Reading a minibinder interface, side chain by side chain

The surface this binder covers is built from leucine- and glycine-bearing loops, short stretches of strand, and helices that mix aromatic side chains with acidic ones. It belongs to the cell wall assembly and cell proliferation coordinating protein of Rhodopirellula baltica. Every structure here is computed, and every verdict on binding is inferred from those structures without measurement.

The target, possibly one domain of the full protein, reads: MNSADPTILDHIRKVMPSATFDPPATPEMVVAAERLLGVRLPLWLRDIYLACNGFVGPTDVRYLYPLDGEDGAAEFTLFLRSEWTLPWIERATIFSENGLGGSLTVHWGILDGQLIEWCYGDGPEYSVADGDIFALLAREQTLWDETEANAE

Our starting design is a helical minibinder of 94 residues: MLSEEEKKEKYKELKELLRDKFKEYREKYGDNKELIYRSLMANKEIKEKIEELEENGFLEEIIESSKDEPEIFKFLLIILGRKNRKKVIDYLFS

Each variant is made from the best design so far, the current lead, and compared with it. All changes are in the binder.

What happens with E34R, which reverses the charge of a helix 2 glutamate resting against the target's L100?

Prediction: The variant is less likely to bind, by the model. The arginine still meets L100 and also reaches target L104, hydrogen bonding to its backbone, while binder Y25 settles against target A151. These added contacts do not explain the decline, and the starting design remains the current lead.

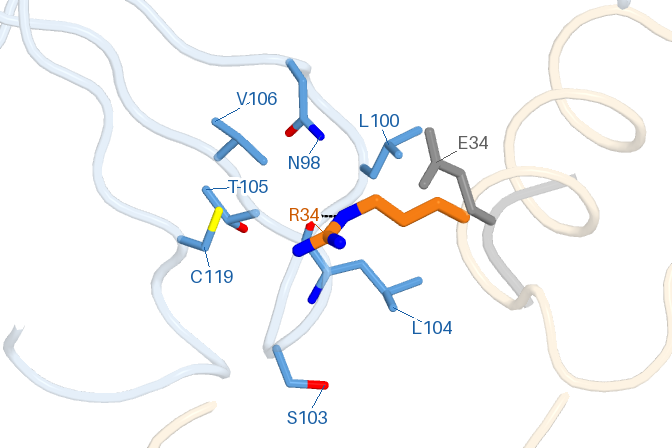
E34R beside target L100 and L104, with the old side chain gray, the new one orange and target residues blue. Throughout, dashed lines are the polar contacts of just the one model drawn; a bond that most other predictions lack is treated as absent in the text.

How about N84Y, which puts an aromatic ring in place of a loop asparagine that only grazes target E70 and D71?

Prediction: The calculation favors it, and Y84 is carried forward in the current lead. The tyrosine merely brushes D71, so direct contact offers little explanation. An effect on the loop between helices 5 and 6 is one possibility.

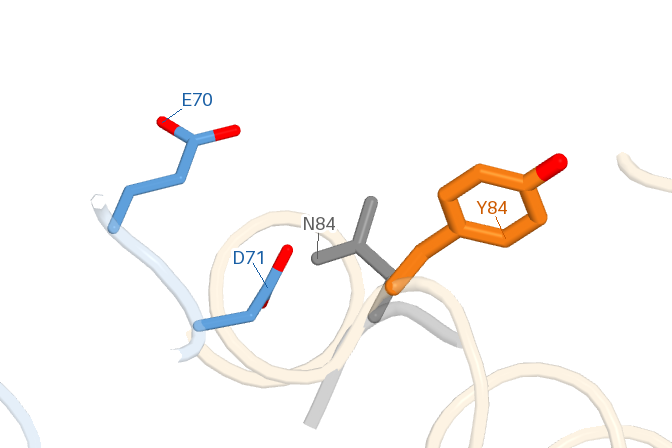
N84Y with target E70 and D71.

Suppose we enlarge two side chains with S39Y+I89F. S39 in helix 2 lightly touches target T147 and A151, and I89 in helix 6 lies against target F79. What follows?

Prediction: This pair is strongly disfavored by the calculation, which cannot place the binder with confidence. Either ring might crowd the interface, but their effects cannot be separated.

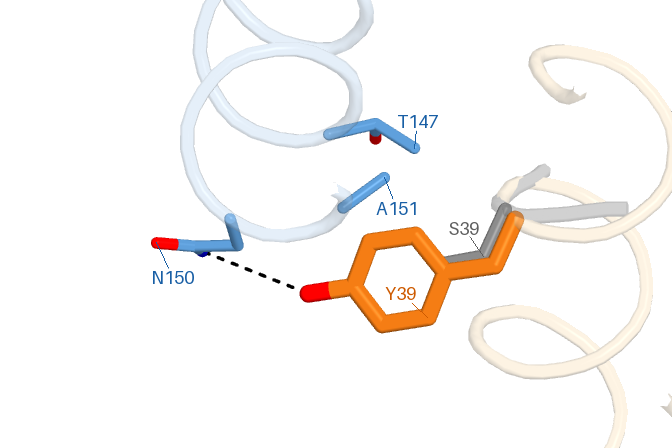
S39Y near target T147, N150 and A151.

R85 in helix 6 lies against target Y65, D71 and F76. Its side chain hydrogen bonds to the backbone of D71 and G72, and its own backbone bonds to D71. What does R85H do?

Prediction: By the model, binding becomes far less likely. The histidine keeps only a glancing contact with D71, and binder K86 loses its backbone bond to that residue. A short, mostly neutral ring probably cannot match arginine's reach and hydrogen bond donors.

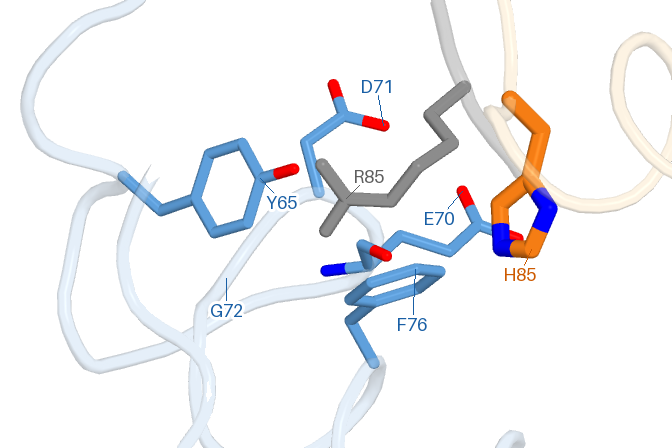
R85H among target Y65, D71, G72 and F76.

K83 in helix 5 only skims target R62 and D71. How does reversing its charge with K83E play out?

Prediction: The calculation heavily disfavors the variant. The glutamate stays at the edge of D71, while binder R82, R85 and K86 all lose hydrogen bonding to the target. Repulsion from D71 may unsettle this whole stretch, which would explain how a residue with so little contact can matter.

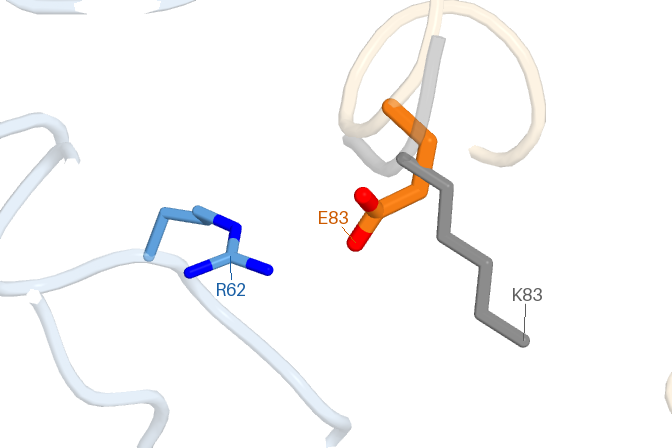
K83E next to target R62.

What would you expect from Y25E+K47N? Y25 in helix 1 just reaches target A151, and K47 in helix 3 forms a salt bridge with target D60.

Prediction: This variant is much less likely to bind, by the model. Neither new residue holds a steady contact, and the binder shifts, drawing its M41 away from target T59 and W144. The lost salt bridge is a plausible cause, although Y25E may contribute.

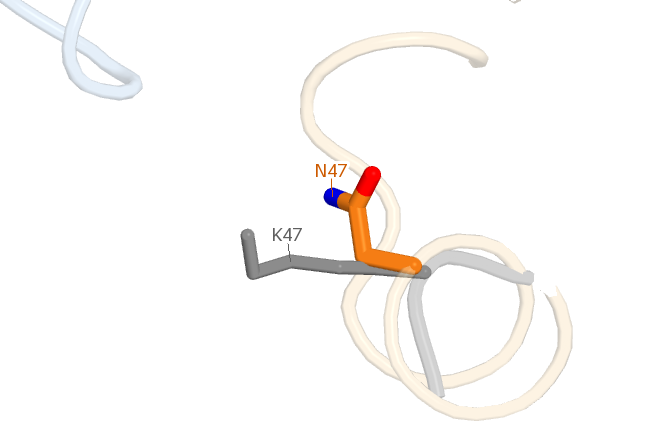
K47N, with the current lead superimposed on the variant's pose.

Y37F+R85Q removes the hydroxyl from a helix 2 tyrosine lying on target L104, and puts a neutral amide where arginine meets target Y65, D71, G72 and F76. Where does that leave us?

Prediction: The pair is strongly disfavored, and the calculation finds no dependable arrangement of the complex. The histidine result casts suspicion on position 85, but this variant alone cannot apportion the loss.

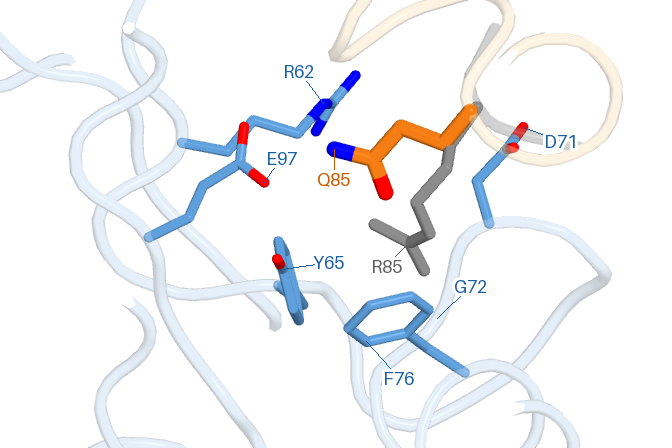
R85Q laid onto the current lead's pose, near target Y65, D71 and F76.

In helix 2, R38 rests against target L100, L143, W144 and T147 and pairs with E140, while A42 grazes target T59, T147 and E148. How does R38K+A42E fare?

Prediction: Binding is far less likely, by the model, and the binder's position is uncertain. Lysine keeps the charge but lacks arginine's broad, flat tip, and glutamate would bring negative charge near E148. Either could be responsible.

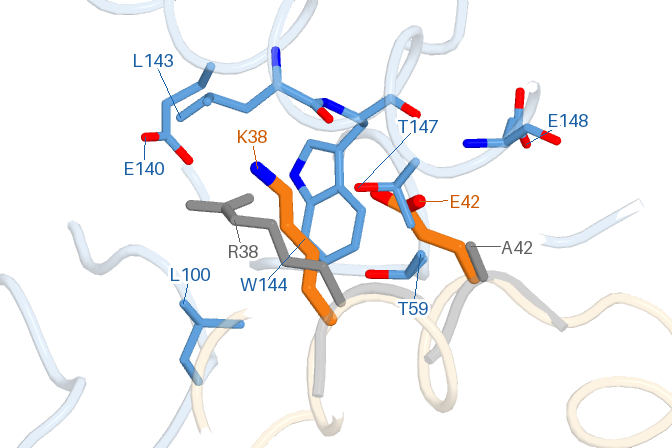
R38K+A42E laid onto the current lead's pose, with target L100, E140, W144 and E148.

What if we remove a charge at one site and add one at another, with R38L+I78K? R38 spans target L100 and the helix bearing E140 and W144, and I78 in helix 5 sits against target L100 and G101.

Prediction: The calculation disfavors this by a wide margin and yields no reliable complex. Leucine cannot form the salt bridge, and lysine would put a charge against a nonpolar patch, so both changes are suspect.

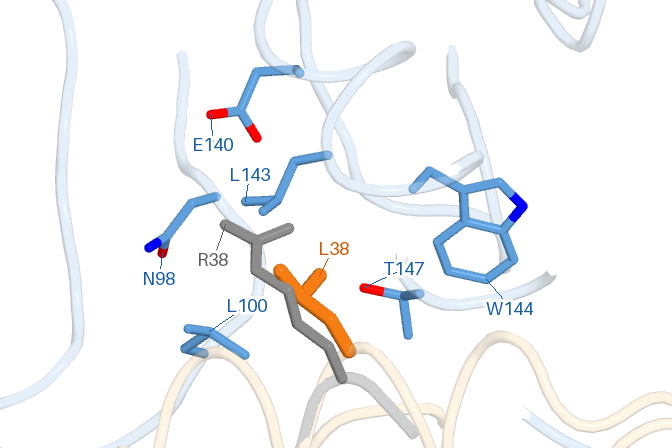
R38L among target L100, E140, L143 and W144.

R82 in helix 5 lies on target G99 and hydrogen bonds with T59, G99 and, through its own backbone, R62. Binder R85 occupies the site around target D71 and F76. What comes of R82Y+R85Y?

Prediction: The variant is much less likely to bind, by the model, with no trustworthy placement. Tyrosines are large and can hydrogen bond, but together they probably cannot reproduce the way these arginines engage the target's backbone.

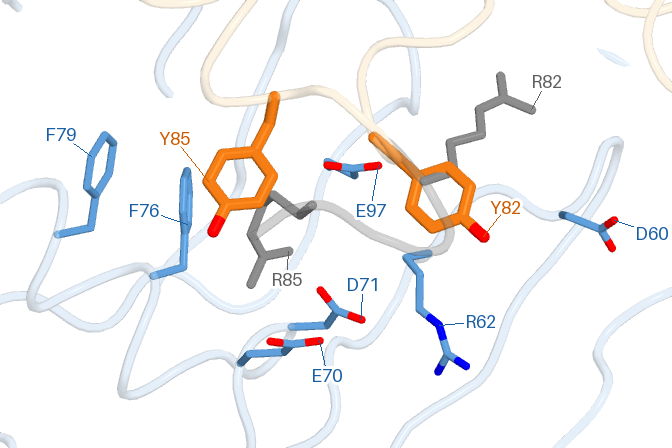
R82Y+R85Y with target D60, R62, D71 and F76.

And Y29L+K86T? Y29 in helix 1 brushes target N150, while K86 in helix 6 leans on target E70 and bonds to D71 through its own backbone.

Prediction: This one is disfavored by the calculation. The leucine still brushes N150, and the threonine keeps lysine's contacts while adding hydrogen bonds to D71 and the E70 backbone. Binder R82, however, loses its backbone bond to target R62. That loss, or the removal of positive charge beside acidic residues, may outweigh the gains, though Y29L could also matter.

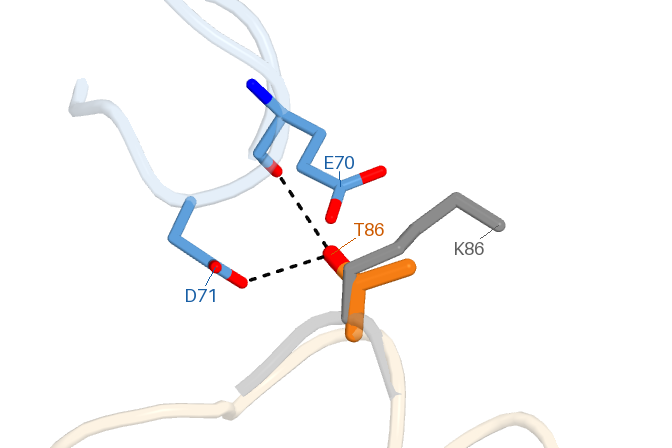
K86T beside target E70 and D71.

M41 in helix 2 nestles among target T59, L100 and W144. What is the effect of a smaller, polar side chain, as in M41N?

Prediction: The model makes binding far less likely. Asparagine retains only L100, the binder shifts, and its E34 ends up near the like charge of target E140. Methionine's long, nonpolar chain probably fills a space that helps hold helix 2 in position.

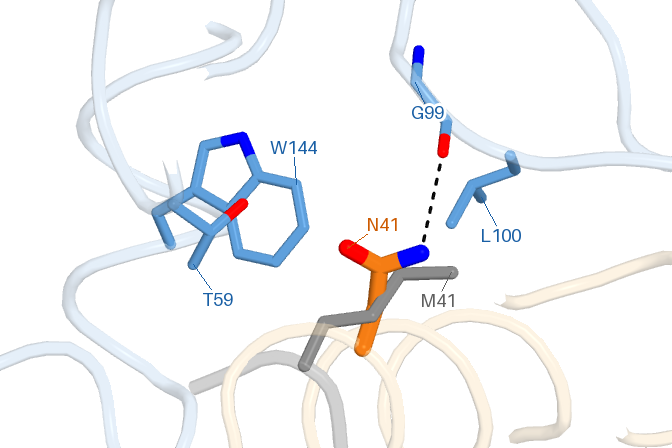
M41N with target T59, L100 and W144.

What about I78L, which exchanges the isoleucine on target L100 and G101 for its isomer?

Prediction: It is strongly disfavored by the calculation. Leucine touches the same residues, and binder Y25 even gains a hydrogen bond to the backbone of target A151, so the contacts leave the drop unexplained. Isoleucine's particular branching may fit this loop better.

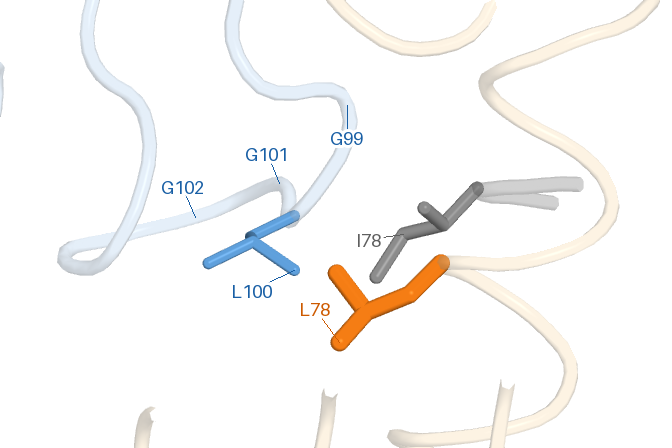
I78L against target L100 and G101.

I78K+Y84N puts lysine at that same contact with L100 and G101, and returns the loop tyrosine grazing target D71 to asparagine. Which way does it go?

Prediction: By the model, the variant is much less likely to bind. Lysine keeps the packing and bonds to the G101 backbone, but N84 has no steady contact, binder R85 loses hydrogen bonds, and binder K86 leaves target E70. Partly burying a charge may be costly, and undoing N84Y probably adds to the cost.

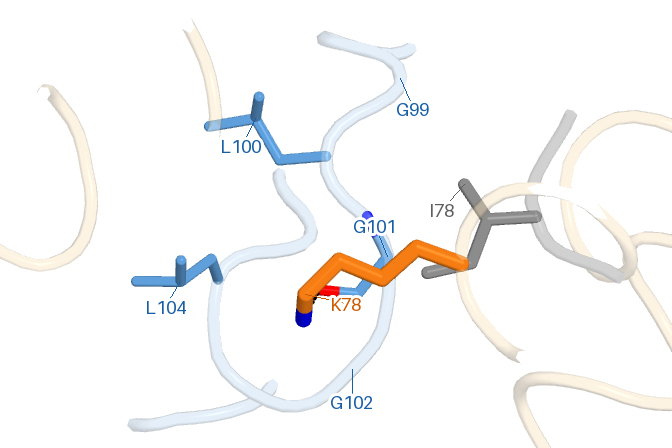
I78K near target L100, G101 and L104.

What do you make of A42L+F93K? A42 in helix 2 scarcely reaches target T59, T147 and E148, and in the current lead F93 of helix 6 only skims target F79.

Prediction: This variant is more likely to bind, by the model, and becomes the current lead with both changes. The leucine fits against target T59, W144, T147 and E148, and the lysine forms a salt bridge with target E83. Filling a gap and pairing a charge are both plausible gains, but neither is tested alone.

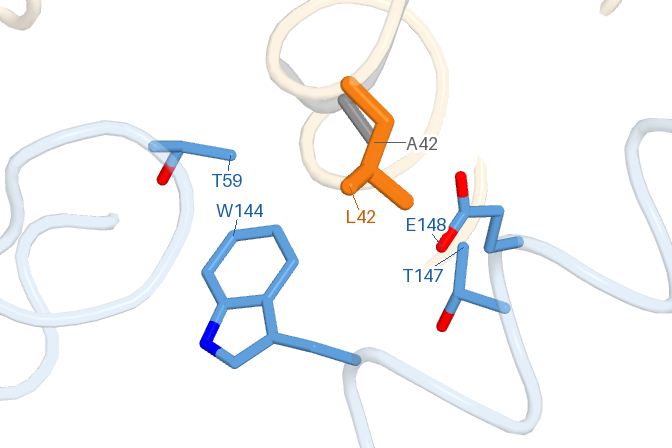
A42L among target T59, W144, T147 and E148.

On this background, what does R85Q do by itself, replacing the arginine that meets target Y65, D71, G72 and F76?

Prediction: The calculation disfavors it sharply, and the current lead stands. Glutamine touches only F76, with none of the hydrogen bonds. As with histidine, the likely shortfall is in reach and charged donors, and this change may have been enough to account for the Y37F+R85Q result.

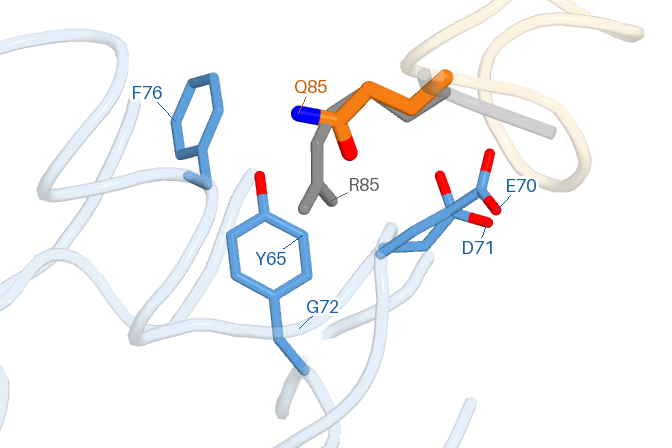
R85Q with target Y65, D71, G72 and F76.

The best design overall is N84Y+A42L+F93K, which the calculation favors over the start and models with a confident interface: MLSEEEKKEKYKELKELLRDKFKEYREKYGDNKELIYRSLMLNKEIKEKIEELEENGFLEEIIESSKDEPEIFKFLLIILGRKYRKKVIDYLKS

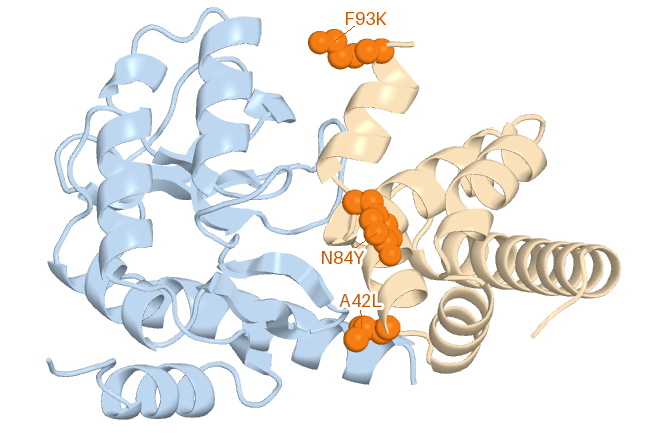
The final complex, with the target pale blue, the binder pale orange and the side chains of N84Y+A42L+F93K as orange spheres.

So what does this target want? Around its L100, G101 and W144, the predictions favor nonpolar side chains of a fitting shape: methionine at binder position 41, isoleucine at 78 and, as part of a paired change, leucine at 42. At the site formed by target Y65, D71, G72 and F76, they clearly favor arginine at 85. Binder R38 and R82 also carry much of the modelled interface, though each is changed only alongside another residue.

Near the target's acidic residues, the favored design offers lysines: 47 by D60, 83 and 86 by D71, and 93 by E83, with only 83 tested alone. Tyrosine is preferred to asparagine at 84, for unclear reasons. The predictions argue against negative charge at 83, a short polar residue at 41, replacing R85, and even swapping I78 for leucine. Nor do they reliably reward extra hydrogen bonds, which several disfavored variants gain.